Scientist: The target is a helix-turn-helix transcriptional regulator from Microvirga: MMLTHQKLWQAIDTVAENCSLTASGLARKCGLDATTFNASKRISPDGRERWPSTETLSKVLEVAGMDLVAFGELVNSLPENPKPQPQKRRREIVQEAAKA

The starting binder is an antibody Fv: VH: EVQLQESGPSLVKPSQTLSLTCSVTGDLVKLKKWSWIRKFPGNKLEYMGYILNPSSIYYHPSLKSRISITRDTSKNQYYLQLNSVTTEDTATYYCARGLLAYWGQGTSVTVSS VL: DIVLTQSPATLSVTPGDSVSLSCRASQSVDEGLHWYQQKSHESPRLLIKYANTLESGIPSRFSGSGSGTDFTLSINSVETEDFGMYFCQQSYTDSSTFGGGTKLEIK

Folding the sequences together gives this model.
């Protein structure tokens, strides 16, 4: 299984759930800005995917008490979602948010 | 798709041990937090506890002298043991994952002589 | 333990009515409050997580609000399939607790 942007962030969300934390709660426990794991920070305004650093991932795993083998198994257990909308632009993202 | 299924006896005598199994498909037991919940007659829900891993287990304080939650990751199952049961332990028992978005069908257990 | 008090205990309505169900915590649970529906002979179904986040697959007529100690589940235009029991749950602490439930029934 390949590591993807979607699966990595889904795994971080699962870690937060297992710790009974919101995304902001997990970020604070990691000693990070509370918005670090917010959905708005996962894709840049120009549509570029944002990945956590290896250092950030290490802090997440430390908070979760999880080693790399367990994390890899978590990532591999996640369902393959339908592709996100390809070629999504900033304008289209704003339109989707307005519809919510 | 994640599916959970409870199994075990439907009738247990007072003072015996109630033993239930939750069988999980579509997810790995070793990677998530797994809970036991029961519903008493009269629609009252009680969170009994969870297992995340052998070092991270929670038991409801009212049950902690009688309860054990364990797992077998090779069988992808986790278990409830409740010792010294009384008629007040008569309930429908559920296994559930995480924020309780995934529940088993529930298993009805009657404690009666 | 954190006590969750749900009110009213029973709410009788006609399909098409809009309703609000209350859950009050004995101490702050921040946003760690979740709402479930349970129909007869079924397992509970998660509706709202973390006070106001709609679970995937749940109709948009359901919404949640509140934080701290006072929480509300709202159903806009009740449908016939919505009748049943509604429970709140706090997961703010490991000693998670449920409210006593609100029965939503047809008038």
């Amino acid at each position: 299984m390949m590591l993807t942007h979607q699966k990595l962030w889904q795994a971080i969300d699962t870690v937060a759930e297992n710790c009974s934390l919101t995304a902001s709660g997990l970020a604070r426990k990691c000693g990070l800005d509370a918005t670090t794991f917010n959905a708005s920070k996962r894709i840049s305004p120009d549509g570029r995917e944002r990945w956590p650093s290896t250092e950030t991932l290490s802090k997440v795993l430390e908070v979760a008490g999880m080693d790399l083998v367990a994390f890899g198994e978590l990532v591999n257990s996640l369902p393959e979602n339908p592709k996100p909308q390809p070629q999504k632009r900033r304008r289209e993202i704003v339109q989707e948010a307005a519809k919510a | 798709e994640v599916q959970l299924q409870e199994s075990g006896p439907s009738l247990v005598k007072p003072s015996q041990t109630l033993s239930l199994t939750c069988s999980v498909t579509g997810d790995l037991v070793k990677l998530k937090k797994w809970s036991w919940i029961r519903k008493f007659p009269g629609n009252k829900l009680e969170y009994m506890g969870y297992i995340l891993n052998p070092s991270s287990i929670y038991y409801h304080p009212s049950l902690k002298s009688r309860i054990s939650i364990t797992r077998d990751t090779s069988k992808n199952q986790y278990y409830l043991q409740l010792n010294s049961v009384t008629t007040e332990d008569t309930a429908t028992y559920y296994c559930a994952r995480g924020l309780l978005a995934y529940w088993g069908q529930g298993t009805s257990v009657t404690v009666s002589s | 333990d954190i006590v969750l008090t749900q009110s009213p205990a029973t709410l009788s309505v006609t399909p098409g009515d809009s309703v609000s169900l209350s859950c009050r915590a004995s101490q702050s649970v921040d946003e760690g409050l979740h709402w479930y529906q349970q129909k007869s002979h079924e397992s509970p179904r998660l509706l709202i997580k973390y006070a106001n986040t709609l679970e995937s697959g749940i109709p948009s007529r359901f919404s949640g609000s509140g934080s701290g100690t006072d929480f509300t589940l709202s159903i806009n235009s009740v449908e016939t399939e919505d009748f049943g029991m509604y429970f709140c749950q706090q997961s703010y602490t490991d000693s998670s607790t449920f409210g006593g439930g609100t029965k939503l029934e047809i008038k």

How does it sit on the target?

Colleague: The structures and their consequences for binding are all computed, with no experimental test behind them. I number each chain sequentially, marking the binder's heavy and light chains HC and LC.

In CDR-H1, HC Leu31 and Lys33 both make backbone hydrogen bonds to target Asn18. HC Leu31 also rests against target Leu74 and Ser77, HC Lys32 lies against target Thr14, and HC Lys33 hydrogen-bonds to target Ser20. HC Leu52 covers target Asn18 from CDR-H2. At target Thr22, LC Glu31 forms a hydrogen bond and LC Tyr50 packs alongside.

Scientist: What do HC L31F and HC L99S do together?

Colleague: They are predicted to strengthen binding greatly, and this candidate becomes the working design. HC Phe31 keeps the leucine's contacts and also reaches target Glu73. In CDR-H3, where the leucine has no lasting contact, HC Ser99 meets target Glu17 and hydrogen-bonds to it through both backbone and side chain. A broader ring against the helix and a hydroxyl beside a carboxylate could each contribute.

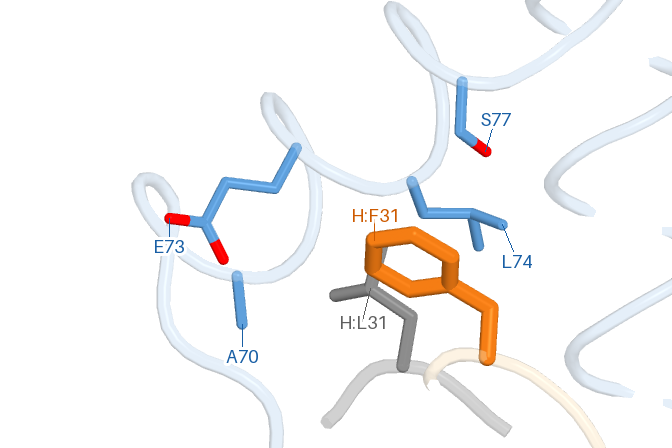
HC L31F, with the old side chain gray, the new one orange, and target Ala70, Glu73, Leu74 and Ser77 blue. The close-ups each come from a single predicted structure, whose polar contacts are dashed; only those that persist from model to model count as bonds in the text.

Scientist: What about LC D30R with LC S91I?

Colleague: Predicted binding is much weaker. LC Asp30 grazes target Arg28, whereas the arginine finds no stable partner. LC position 91 only brushes target Ser20 with either side chain. Repulsion between the two arginines is plausible, though such slight contacts hardly explain so large a loss.

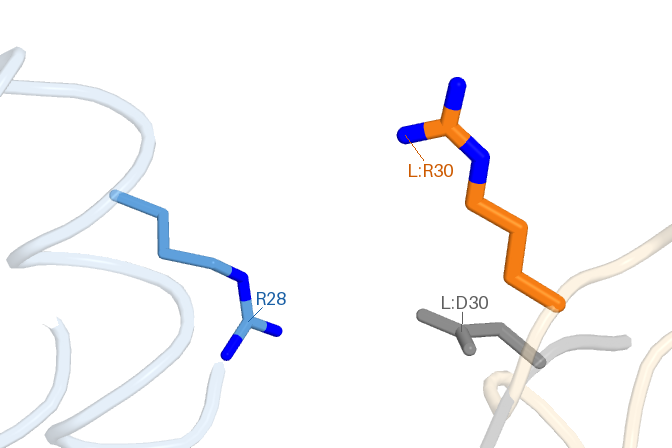
LC D30R beside target Arg28.

Scientist: And HC L28N with HC K33Y?

Colleague: That candidate is far less likely to bind, by the model. In the working design, HC Leu28 touches target Ser77, and HC Lys33 hydrogen-bonds to target Asn18 and Ser20. The candidate cannot be placed reliably, so its contacts are unknown. A rigid ring may fit poorly where flexible lysine reaches polar partners, but either substitution could be responsible.

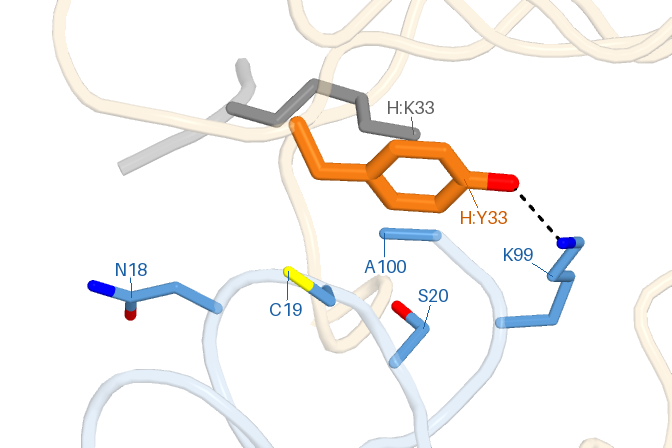
HC K33Y with target Asn18, Cys19 and Ser20.

Scientist: How do HC F31Q and HC R97K fare?

Colleague: They come out far behind in the prediction. They replace the ring lying against target Glu73, Leu74 and Ser77, and the arginine that forms a salt bridge with target Glu17. No dependable pose emerges. Since lysine preserves the charge, I suspect the lost aromatic surface, without being able to separate the two.

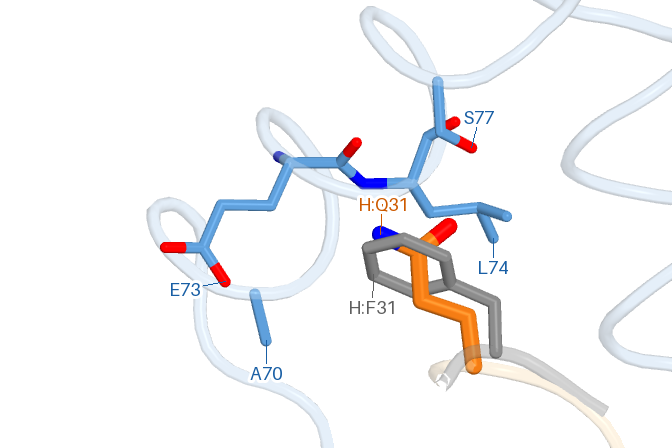
HC F31Q, laid onto the earlier design's pose, with target Ala70, Glu73, Leu74 and Ser77.

Scientist: What happens with HC L52H and LC Y50M?

Colleague: The pair is predicted to weaken binding sharply. Beforehand, HC Leu52 sits against target Asn18, and LC Tyr50 spans target Ser20, Leu21 and Thr22. Afterward, the placement is too uncertain to describe. Methionine may lack the flat face that suits this loop, although the histidine could matter too.

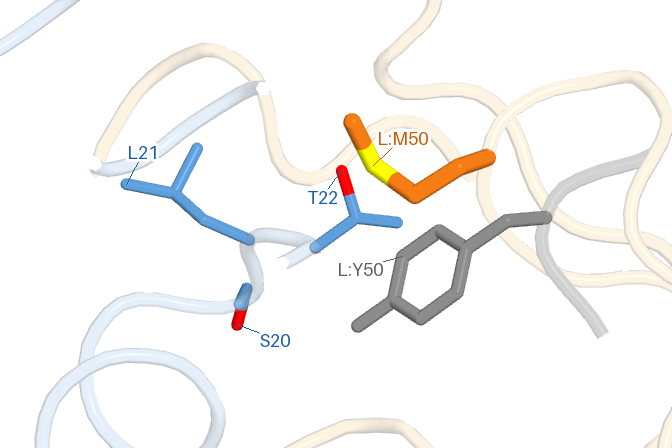
LC Y50M with target Ser20, Leu21 and Thr22.

Scientist: And HC K32F alone?

Colleague: Predicted binding is about the same, so the working design keeps lysine. Both side chains lean on target Thr14, and LC Tyr50 gains a hydrogen bond to the backbone of target Leu21. This suggests that packing on the threonine needs no positive charge, since a ring serves as well as lysine's carbon chain.

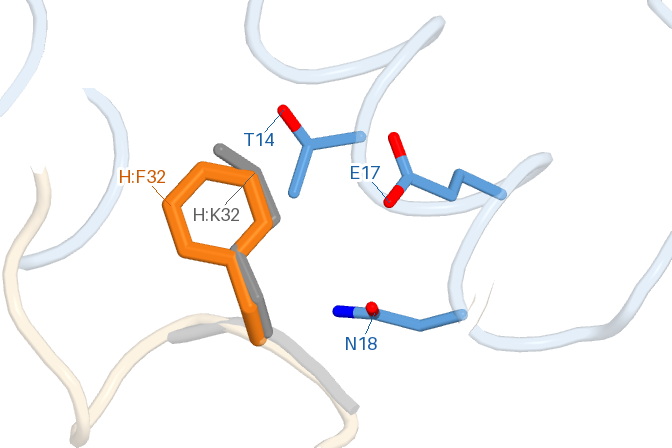
HC K32F with target Thr14, Glu17 and Asn18.

Scientist: What follows from HC K33T with HC S99N?

Colleague: By the model, binding becomes much less likely. The original residues hydrogen-bond to target Glu17, Asn18 and Ser20, and the candidate has no trustworthy pose to compare. Threonine may be too short to replace lysine's reach. Both candidates that replace HC Lys33 fall far behind, but each carries another substitution.

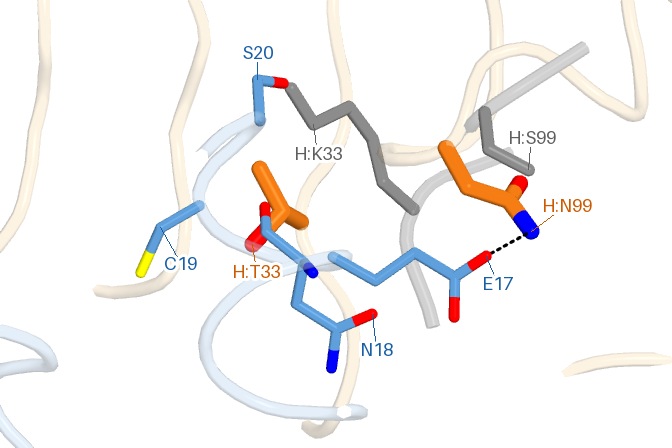
HC K33T and HC S99N with target Glu17, Asn18, Cys19 and Ser20.

Scientist: What about HC F31L together with LC T53S?

Colleague: This candidate falls far behind in the prediction. Leucine touches the same target residues as phenylalanine, and LC position 53 has no persistent contact either way. Elsewhere, HC Lys30 loses a salt bridge to target Glu73. I infer that the larger ring seats CDR-H1 better against the helix, though an indirect LC effect remains possible.

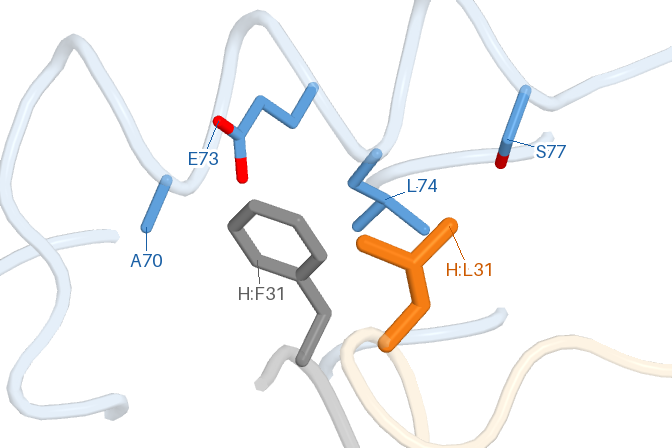
HC F31L with target Ala70, Glu73, Leu74 and Ser77.

Scientist: How about HC S99H and LC T53W?

Colleague: Predicted binding is weaker. HC Ser99's hydrogen bonds to target Glu17 disappear, the histidine merely skims target Ser20, and the binder shifts position. LC Trp53, like the threonine, makes no sustained contact. Histidine may be too bulky to sit where serine does.

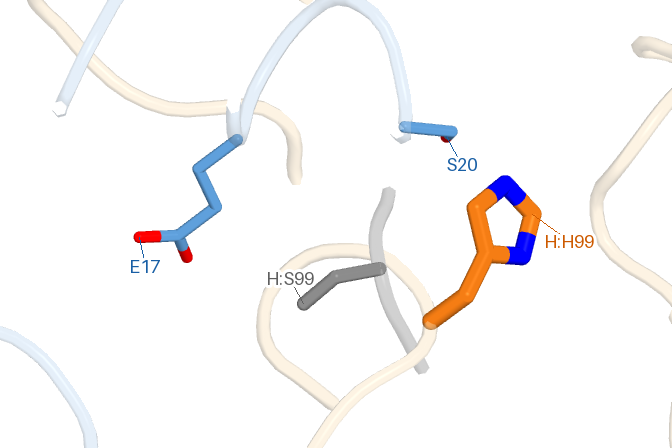
HC S99H with target Glu17 and Ser20.

Scientist: What about HC K32R with LC S91T?

Colleague: They come out ahead in the prediction, and both enter the working design. HC Arg32 retains the contact with target Thr14 and adds a salt bridge to target Glu17, while HC Ser99 gives up its packing and side-chain hydrogen bond there. LC Thr91 just brushes target Ser20, as serine does. Arginine's broad charged tip pairing with the carboxylate is the likelier explanation, though it is not isolated.

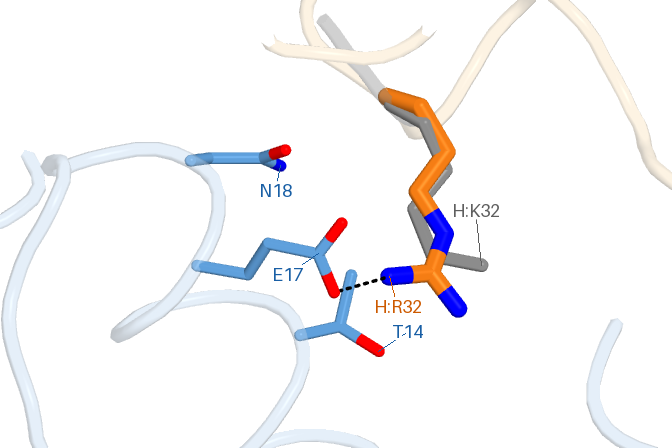
HC K32R with target Thr14, Glu17 and Asn18.

Scientist: What does HC R97H do?

Colleague: It leaves predicted binding essentially unchanged and is not carried forward. HC Arg97 has a salt bridge to target Glu17, while histidine holds no steady contact. Perhaps that bridge is dispensable because HC Arg32 already pairs with the same glutamate.

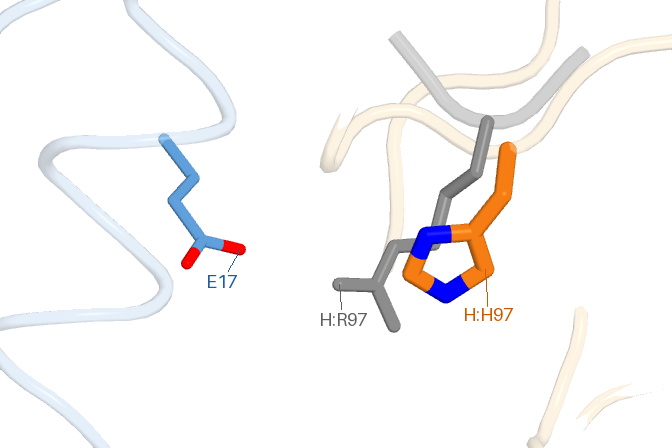
HC R97H beside target Glu17.

Scientist: And HC L52N?

Colleague: It is predicted to strengthen binding and joins the working design. Leucine simply rests on target Asn18, whereas asparagine hydrogen-bonds to that residue's backbone. HC Pro54 also gains contact with target Met66. The gain belongs to this single substitution, probably because an amide of similar size satisfies a polar backbone group that leucine cannot.

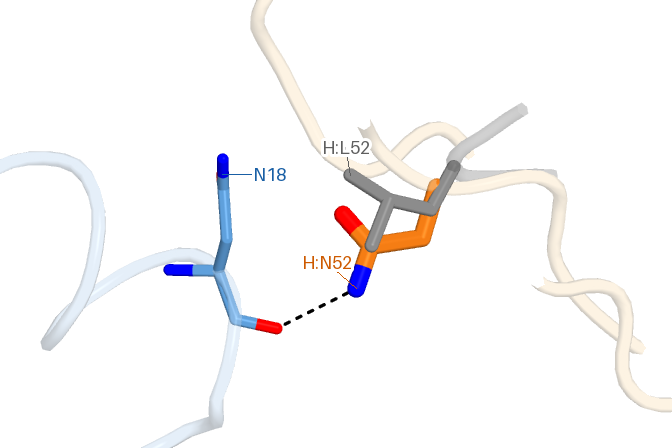
HC L52N beside target Asn18.

Scientist: How do HC L28Y and HC P54Y fare?

Colleague: Predicted binding is far weaker. HC Tyr28 makes fuller contact with target Ser77. HC Tyr54 trades proline's packing against target Met66 and Ala70 for packing and hydrogen bonds along the backbone of target Ala64, Gly65 and Met66. However, HC Asn52 loses its bond to target Asn18, LC Asp30 its salt bridge to target Arg28, and LC Glu31 its bond to target Thr22. The larger rings may gain local contacts by disturbing the wider fit.

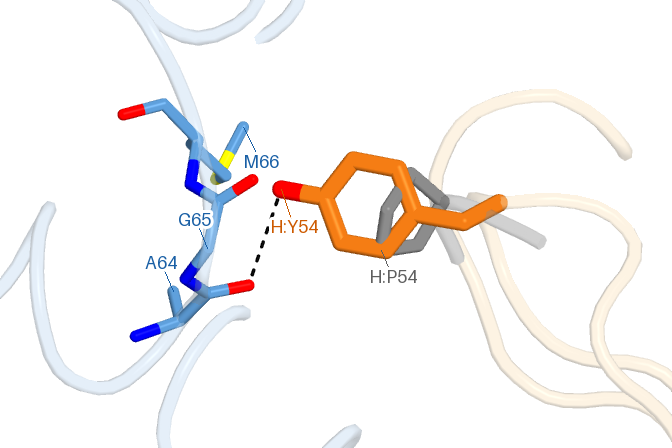
HC P54Y, with the old binder laid onto the new pose, near target Ala64, Gly65 and Met66.

Scientist: What about LC Y50S alone?

Colleague: The model makes this candidate less likely to bind. Tyrosine covers target Ser20, Leu21 and Thr22, while serine scarcely reaches the threonine. The links from LC Asp30 to target Arg28, LC Glu31 to target Thr22, and HC Pro54 to target Met66 also vanish. The ring seems to support the interface beyond its own contacts.

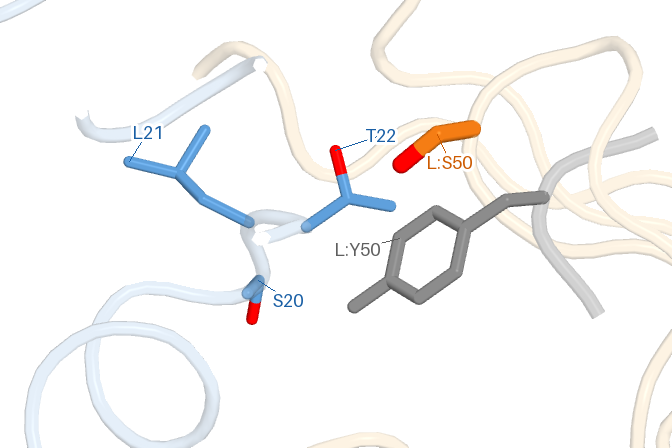
LC Y50S with target Ser20, Leu21 and Thr22.

Scientist: And HC N53T with HC R97W?

Colleague: They come out behind in the prediction. HC Asn53 lightly touches target Asn18 and Met66, and threonine keeps only the first of these. HC Trp97 lies against target Glu17 in place of the salt bridge. Since histidine loses that bridge without evident cost, tryptophan's bulk or the change at HC position 53 is a likelier cause.

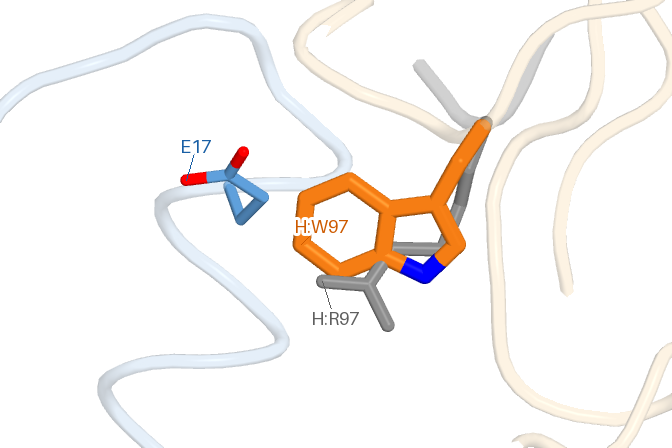
HC R97W, with the old binder laid onto the new pose, beside target Glu17.

Scientist: What do LC Y50I and LC T91H do?

Colleague: They are predicted to weaken binding greatly. LC Ile50 keeps only target Thr22 of the tyrosine's partners, while LC His91 presses more closely on target Ser20. LC Asp30 and Glu31 both lose salt bridges to target Arg28, and LC Glu31 loses its bond to target Thr22. Branched isoleucine may cover the loop poorly, or histidine may crowd it.

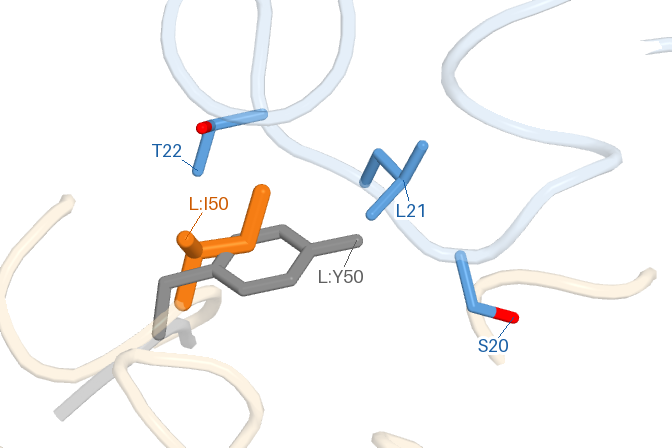
LC Y50I with target Ser20, Leu21 and Thr22.

Scientist: Which design is best overall?

Colleague: The working design carrying HC L31F, K32R, L52N and L99S, plus LC S91T. Its predicted binding is much stronger than the starting design's, and its interface is modeled with confidence. Its sequence is: VH: EVQLQESGPSLVKPSQTLSLTCSVTGDLVKFRKWSWIRKFPGNKLEYMGYINNPSSIYYHPSLKSRISITRDTSKNQYYLQLNSVTTEDTATYYCARGSLAYWGQGTSVTVSS VL: DIVLTQSPATLSVTPGDSVSLSCRASQSVDEGLHWYQQKSHESPRLLIKYANTLESGIPSRFSGSGSGTDFTLSINSVETEDFGMYFCQQTYTDSSTFGGGTKLEIK

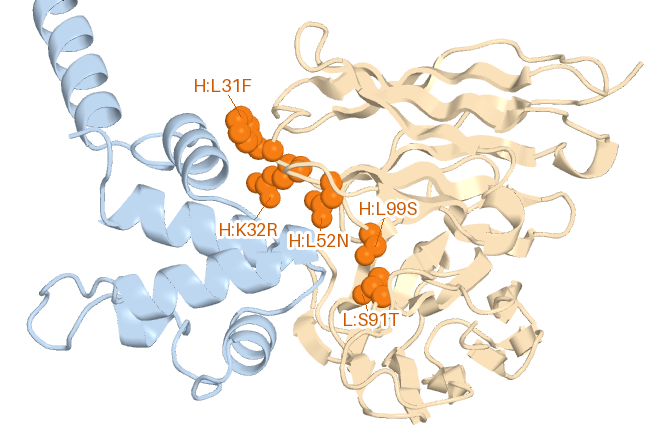
The final complex, with the target pale blue, the binder pale orange, and side chains that differ from the start as orange spheres.

Scientist: So what does this target want from a binder?

Colleague: The predictions favor an aromatic ring at HC 31 against target Glu73, Leu74 and Ser77, with HC Lys30 pairing with that glutamate. Around target Glu17 and Asn18, they favor polar partners: arginine at HC 32, lysine at HC 33, asparagine at HC 52 and a small serine at HC 99. Along the target loop from Ser20 to Thr22, they favor tyrosine at LC 50, with acidic LC Asp30 and Glu31 facing target Arg28. The evidence is cleanest for HC Asn52 and LC Tyr50, since the other preferences rest on paired substitutions or contacts alone.

They argue against shrinking those rings, placing positive charge at LC 30, or adding bulk at HC 54 and 99, with the same caution about pairs. A larger side chain can gain contacts of its own and still accompany weaker predicted binding when established bonds elsewhere are lost.